Target, an acyltransferase from Protaetiibacter intestinalis: MRLSRSELRRLFRSKLDPLVIGRWSLKAWRMYALRHRCHLGPEVSIGPLSSLTFDDLYVGEGSTIGSECEIDAYSGIEIGSNATIGDRVRLLSRIDLDSTTTWASGIVIGDNAVVPDGSVILPGDRISGQPGKLSAP

Starting nanobody (VHH): QVKLQESGGGLVQPGGSLRLSCASSVPLSSLLIVGWYRQAPGKQRELVAGISIARNIIYADSVKGRFTISRDDAKNTVFLQMNSLTTEDTAVYYCNARKDVERRAVNYWGQGTQVTVSS

The predicted pose of the binder on its target:
Amino acid sequence: MRLSRSELRRLFRSKLDPLVIGRWSLKAWRMYALRHRCHLGPEVSIGPLSSLTFDDLYVGEGSTIGSECEIDAYSGIEIGSNATIGDRVRLLSRIDLDSTTTWASGIVIGDNAVVPDGSVILPGDRISGQPGKLSAP
Amino acid sequence: QVKLQESGGGLVQPGGSLRLSCASSVPLSSLLIVGWYRQAPGKQRELVAGISIARNIIYADSVKGRFTISRDDAKNTVFLQMNSLTTEDTAVYYCNARKDVERRAVNYWGQGTQVTVSS
């Protein structure tokens, strides 16, 4: 009896049981789901308990986003390469100012930028990878 | 608890100018957004202008080009320069500050200052 190449691939895939993959890491399932919603470059990680509202999010290669972050990408969020976003950061590309007014504007976080834990980033903010400066509007 | 105190309102002729001030009991750097709202008789309160901690600014379309919002962090004060005033600008002007408290936005309001534009 002789197995085809497709039969061999099916047997090899069965050794990667979905239950086994599901137990590898919550990170693996989290990143798999996120990569199907938005544009994440290679080596990007997003920590547990972080949430994404809307999917206009671009994250460049090697950037990290911590745990318990709130990401509202209503007006677009672009994060460059090798940026470090801390834990409990809120990236808010929109804010309702009252019942009839929403302030909405994209967020840009540059390459190598560092956003400290607990930061709140507001509509239109631009954060450079250079020390100490937000982009002026 | 954030306390906001407005000043600078009054009576002015059409085409005139006024400068409103809003003094904060806490550093402006602790507030996400500070701004001005106004309410004319019989109307809903509406945004006039806002300025974020990062100094991004939003204006209502009706005041764009005539009003300028600014902040002085050393004085814990936000200003609204109102030029080319018309009778449609007559309202009570309220200062508002938005602060993030335990991951929730909390709004604080001043008592209001009357601006009357009349011939």
């Amino acid at each position: 009896m002789r197995l085809s190449r497709s039969e061999l691939r099916r047997l090899f895939r069965s050794k990667l049981d979905p239950l086994v993959i599901g137990r590898w890491s919550l990170k693996a399932w989290r990143m798999y789901a996120l990569r199907h919603r938005c544009h994440l470059g290679p080596e990007v990680s997003i920590g547990p308990l972080s949430s994404l509202t809307f999917d206009d999010l671009y994250v460049g290669e090697g950037s990290t986003i911590g745990s318990e972050c709130e990401i509202d990408a209503y007006s677009g969020i672009e994060i460059g390469s090798n940026a470090t976003i801390g834990d409990r950061v809120r990236l808010l590309s929109r804010i309702d100012l009252d019942s009839t007014t929403t302030w909405a504007s994209g967020i840009v976080i540059g390459d190598n930028a560092v956003v400290p834990d607990g930061s709140v980033i507001l509509p239109g903010d631009r954060i450079s990878g250079q020390p100490g400066k937000l982009s002026a509007p | 608890q954030v306390k906001l105190q407005e000043s600078g309102g009054g009576l002015v002729q059409p085409g005139g100018s006024l400068r409103l001030s809003c003094a904060s009991s806490v550093p402006l750097s602790s507030l996400l957004i500070v701004g001005w709202y106004r309410q004319a008789p019989g109307k809903q309160r509406e945004l006039v202008a806002g300025i974020s901690i990062a100094r991004n600014i939003i204006y209502a379309d009706s005041v764009k080009g005539r009003f300028t919002i600014s902040r002085d962090d050393a004085k814990n004060t936000v200003f609204l320069q109102m030029n080319s005033l018309t009778t449609e600008d007559t309202a009570v002007y309220y200062c508002n500050a938005r602060k993030d408290v335990e991951r929730r936005a909390v709004n604080y309001w001043g008592q209001g200052t009357q601006v009357t534009v009349s011939s």

All structures and outcomes here came from computation, and none was measured. Residues are numbered sequentially along each chain, without an antibody numbering scheme.

The site combined a hydrophobic strand surface, including target L97, W103 and V120, with the P123–D125 loop and charged R90. Binder I33, S52, N56 and I58 surrounded target W103, while binder Y37 and R98 hydrogen-bonded to the target backbone along D96–L97. Binder L32 rested on target V120, and binder D100 formed a salt bridge with target R90.

## Mutant 1: N56K

Per the model, N56K probably lowered affinity sharply relative to the starting baseline. In CDR2, N56 had lain against target W103 and G124 and hydrogen-bonded to D125 and the P123 backbone. The mutant could not be placed reliably, suggesting that the longer lysine could not reproduce the amide's fit.

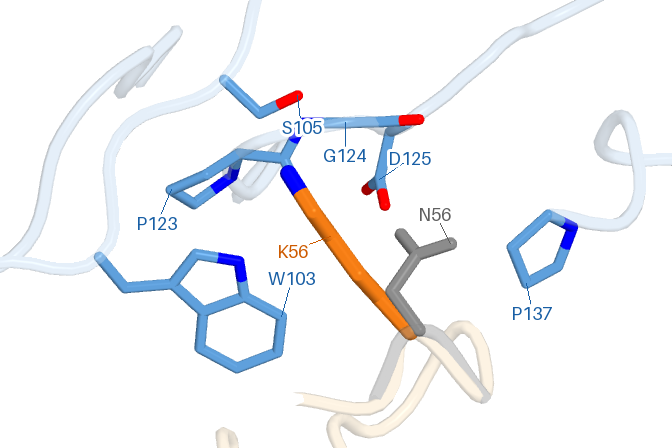
N56K overlaid on the baseline pose near target W103, P123, G124 and D125, with the old side chain gray, the new one orange and target residues blue. Only one of the repeated predictions is pictured each time, with dashes for its possible hydrogen bonds; the text goes by what most predictions agree on, which may be fewer bonds.

## Mutant 2: I58V/R98I

I58V/R98I was flagged as probably much looser than the baseline in the prediction. Binder I58 had touched target L97 and W103, and R98 in CDR3 had hydrogen-bonded to the target D96 and L97 backbone. No dependable pose emerged. An isoleucine side chain cannot donate those bonds, although the shorter valine may also have contributed.

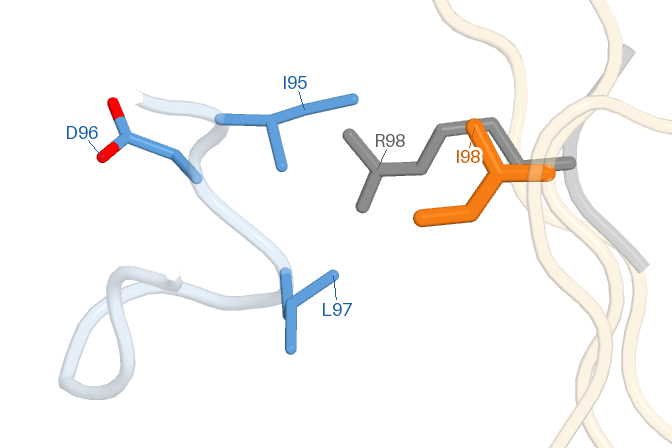
R98I beside target I95, D96 and L97.

## Mutant 3: I53M/R98G

With I53M/R98G in place, the nanobody was predicted to bind far more loosely. Binder I53 had made no persistent contact, whereas glycine removed the R98 side chain that reached the target backbone. That loss seemed the likelier cause, but the pose was uncertain and neither substitution was tried alone.

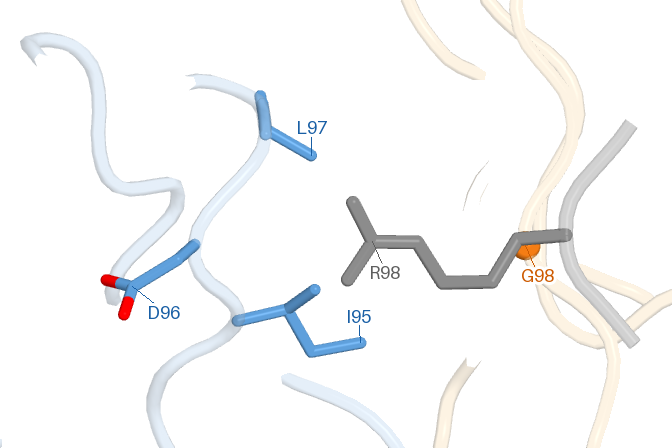
R98G beside target I95, D96 and L97.

## Mutant 4: L32Y

The computed effect of L32Y on binding was detrimental. In CDR1, tyrosine kept leucine's contact with target V120 and also reached L122, but binder S52 lost its contact with target W103. The larger ring may have gained its reach by disturbing the seating of CDR2.

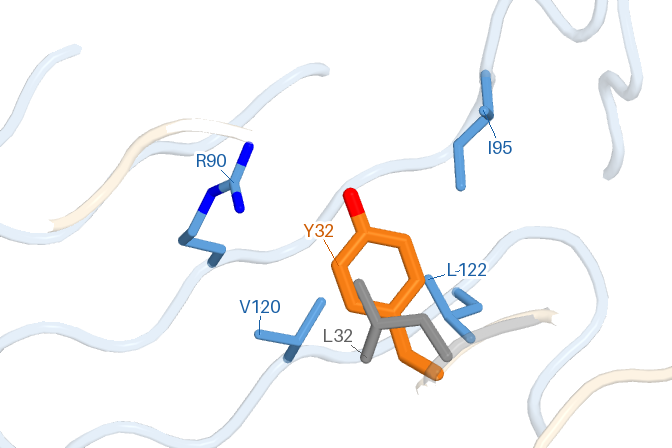
L32Y among target R90, I95, V120 and L122.

## Mutant 5: R98Y

According to the model, R98Y probably caused a large drop in affinity. No reliable pose remained once the arginine that bonded to the target D96 and L97 backbone was replaced. This substitution isolated binder position 98, suggesting that even a large polar ring could not replace a flexible donor suited to backbone carbonyls.

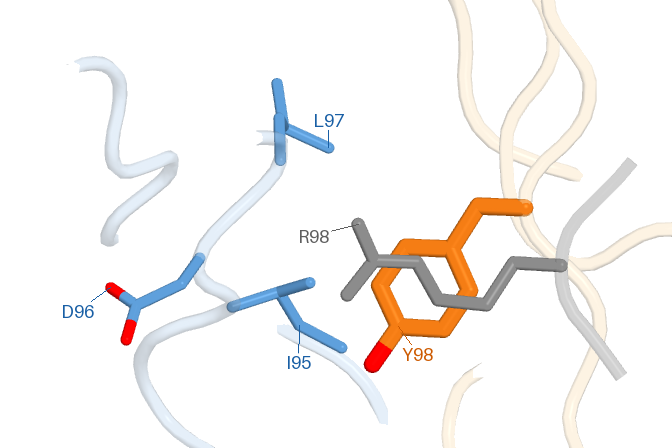
R98Y beside target I95, D96 and L97.

## Mutant 6: L32K/G50Q

The prediction flagged L32K/G50Q as probably far looser than the baseline. Binder L32 had leaned on target V120, and G50 had only grazed target W103. The mutant's placement was unresolved. Either a charge on the hydrophobic patch or added bulk near the tryptophan could have been responsible.

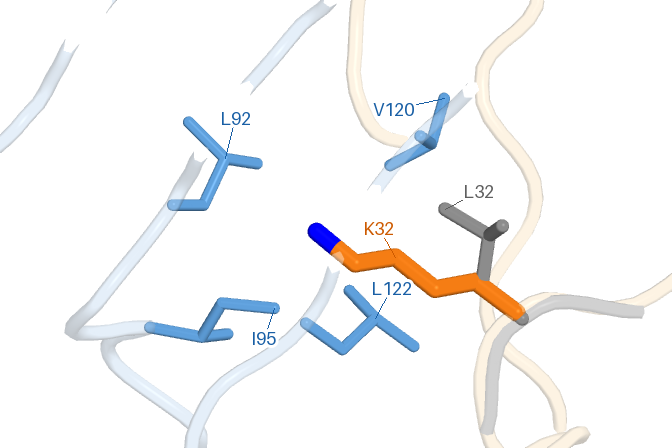
L32K overlaid on the baseline pose near target L92, I95, V120 and L122.

## Mutant 7: S52P

Once S52P was introduced, modelled binding became much looser. The small CDR2 serine had sat against target W103, and the proline mutant gave no trustworthy pose. Proline restricts the backbone and removes its amide hydrogen, which may have distorted the loop.

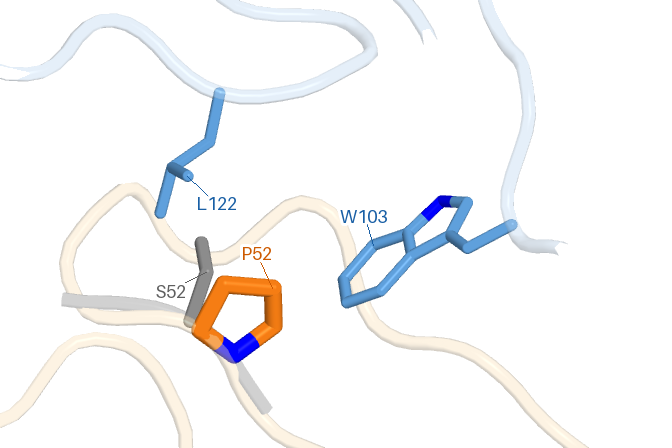
S52P overlaid on the baseline pose near target W103 and L122.

## Mutant 8: G50R

The predicted effect of G50R on binding was strongly detrimental. Binder G50 had lain just within reach of target W103, and with arginine the complex could not be confidently modelled. Together with the earlier glutamine-containing mutant, this suggested little room for a long side chain here.

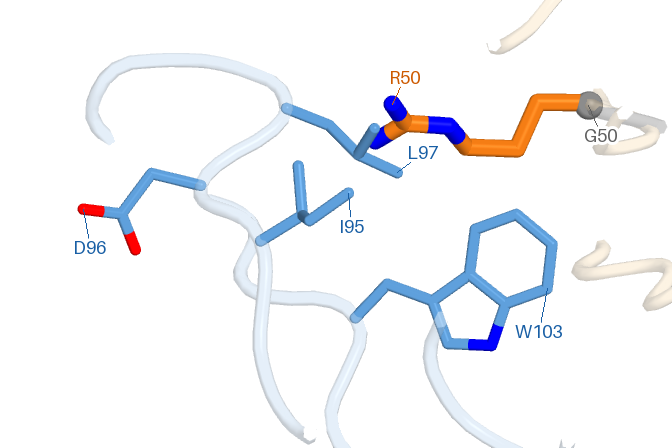
G50R overlaid on the baseline pose near target I95, D96, L97 and W103.

## Mutant 9: N107D

Per the model, N107D probably boosted affinity, and it became the new baseline. Neither asparagine nor aspartate at this CDR3 position made lasting contact with the target, so the contacts did not explain the gain. An effect on loop shape or overall charge was possible.

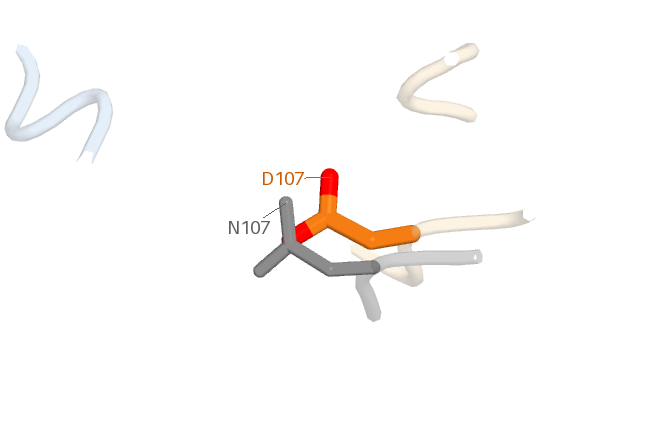
N107D, with no target residue close enough to be drawn.

## Mutant 10: N56D

N56D was flagged as probably far looser in predicted binding than the N107D baseline. There, binder N56 had touched target W103 and hydrogen-bonded to D125 and the G124 backbone. The mutant had no convincing pose. Aspartate preserves the size but loses the amide donor, and its charge may have repelled target D125.

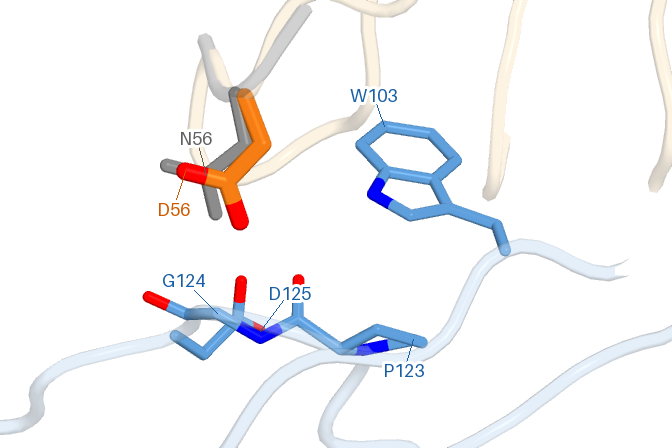
N56D overlaid on the baseline pose near target W103, P123, G124 and D125.

## Mutant 11: R104H

With R104H in place, the nanobody was predicted to bind about as before, and the substitution was not kept. Binder R104 had only brushed target R90, and histidine made no consistent contact, so this CDR3 side chain appeared to contribute little.

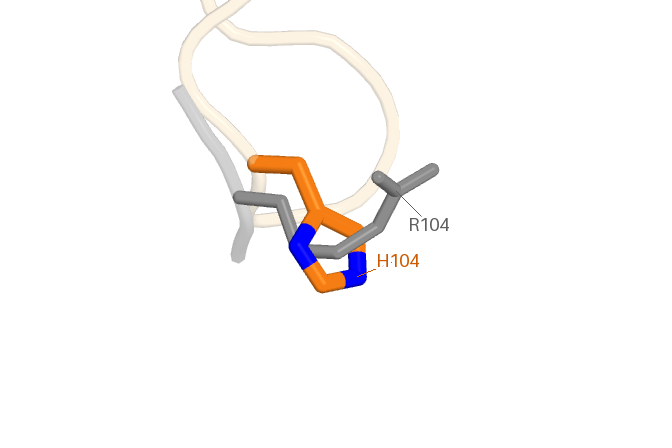
R104H, with no target residue close enough to be drawn.

## Mutant 12: I58M

The modelled effect of I58M on binding was detrimental. Methionine touched target L97 and W103 just as the CDR2 isoleucine had, so the contacts offered no explanation. The more rigid, branched isoleucine may have fitted this surface better.

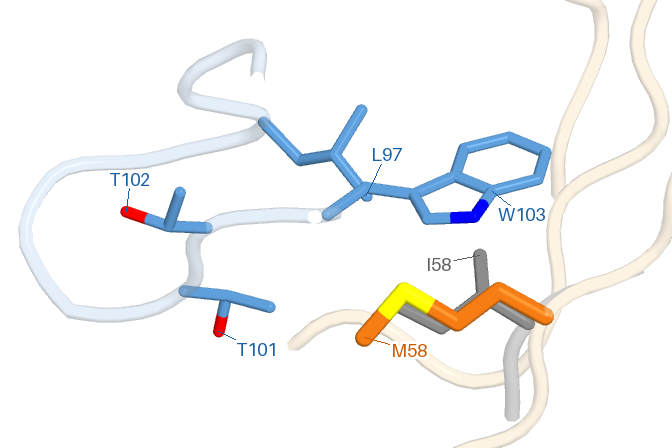
I58M among target L97, T101, T102 and W103.

## Mutant 13: N56R/R104W

By the model's estimate, N56R/R104W probably lowered affinity greatly. Binder R56 still met target W103 and G124, but lost the hydrogen bond to D125 and brought its positive charge near target R126. Binder W104 made no stable contact where arginine had skimmed target R90. The earlier mutants pointed toward position 56, though a cost from the tryptophan could not be excluded.

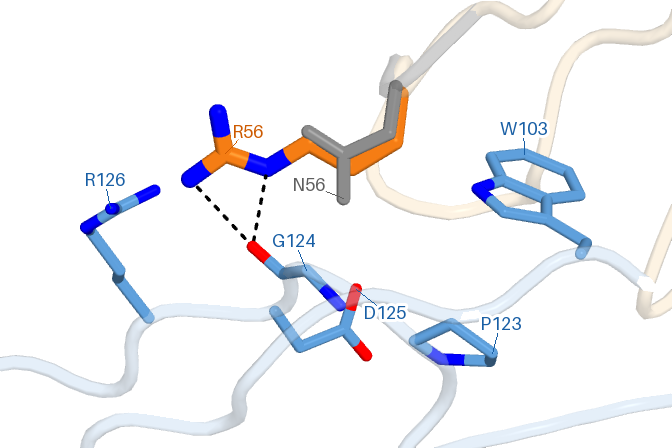
N56R near target W103, G124, D125 and R126.

## Mutant 14: A105F

The prediction flagged A105F as probably tighter than the baseline, and it was carried forward with N107D. The CDR3 alanine had made no sustained contact, whereas phenylalanine reached target L92 and I95. The ring plausibly covered hydrophobic surface that a methyl group was too short to use.

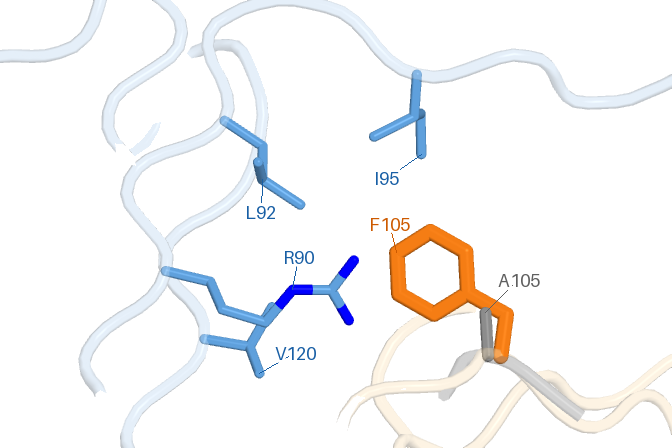
A105F among target R90, L92, I95 and V120.

## Mutant 15: E102D

Once E102D was introduced, computed binding stayed about level with the A105F/N107D baseline, which was retained. Neither acid at this CDR3 position held a target contact, consistent with little consequence from shortening the side chain while keeping its charge.

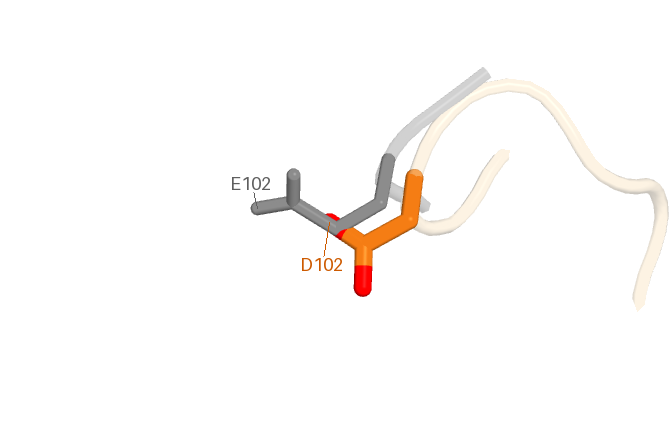
E102D, with no target residue close enough to be drawn.

## Mutant 16: S52Y

The predicted effect of S52Y on binding was severely detrimental. Tyrosine still touched target W103, as serine had, but binder I33 lost target W103, binder N56 no longer packed against target G124, and binder R98 lost its bond to the target L97 backbone. The bulky ring appeared to wedge the surfaces apart.

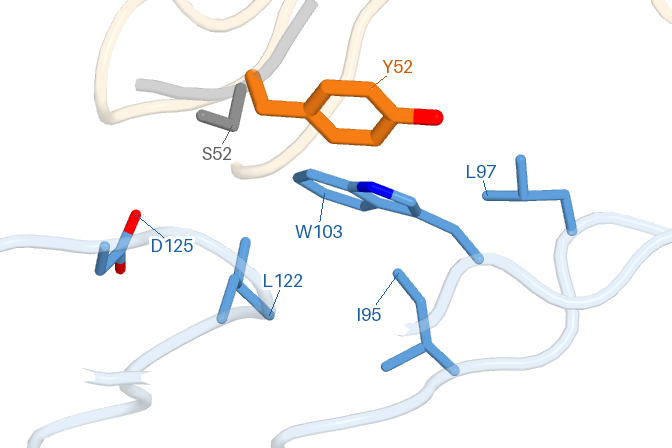
S52Y among target I95, L97, W103, L122 and D125.

## Mutant 17: A54G/D100E

Per the model, A54G/D100E probably boosted affinity greatly, and both substitutions joined the baseline. Binder position 54 remained in marginal contact with target D125. Binder E100 kept the salt bridge to target R90 but gave up the contact with target V120 that D100 had made in the baseline. Elsewhere, binder L32 gained target L122, and binder N56 gained a hydrogen bond to the target P123 backbone. A longer acid or a more flexible CDR2 may have let the interface settle, but their contributions were not separated.

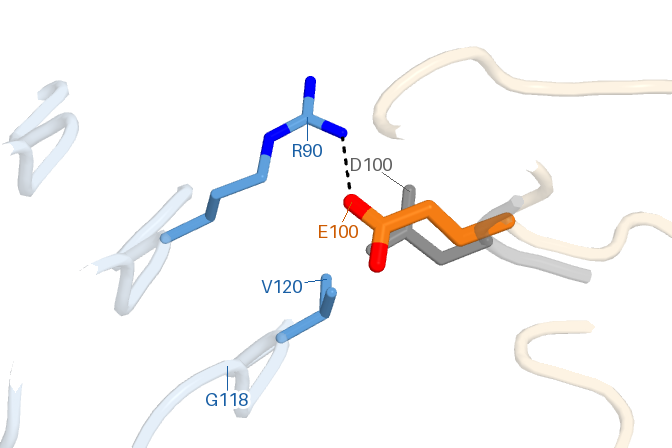
D100E near target R90, G118 and V120.

## Resulting design and target preferences

The best design carried A54G/D100E/A105F/N107D and was predicted to bind far better than the start: QVKLQESGGGLVQPGGSLRLSCASSVPLSSLLIVGWYRQAPGKQRELVAGISIGRNIIYADSVKGRFTISRDDAKNTVFLQMNSLTTEDTAVYYCNARKEVERRFVDYWGQGTQVTVSS

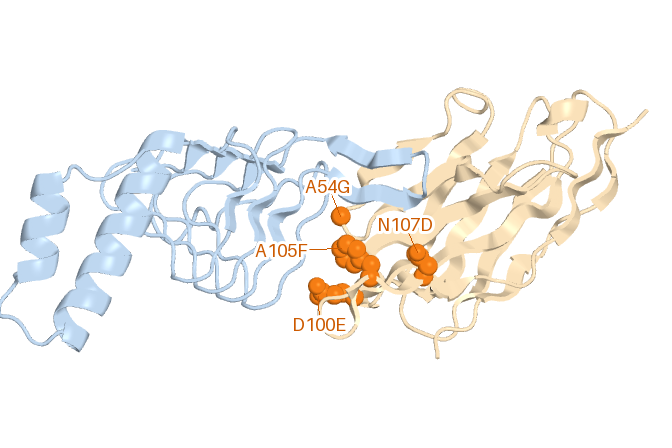
The whole final complex, with the target pale blue, the binder pale orange and side chains that differ from the start as orange spheres.

The predictions favored a close fit around target W103 and L97: a small residue at binder 52, glycine at 50, and isoleucine at 58. Binder I33, Y37 and L47 also supported this region, though they were never varied. The polar anchors were binder N56, a compact neutral amide facing the target P123–D125 loop, and binder R98, a donor to the target D96–L97 backbone. Every mutant that replaced either fared far worse.

Across the rest of the site, the predictions favored leucine at binder 32 against target V120 and L122, and phenylalanine at binder 105 over target L92 and I95. An acid at binder 100 paired with target R90, with glutamate preferred in combination with binder G54. Aspartate at binder 107 helped without direct contact, while E102D and R104H alone made little difference. The predictions argued against bulk at binder 50 or 52, proline at 52, either charge at 56, and giving up the arginine at 98.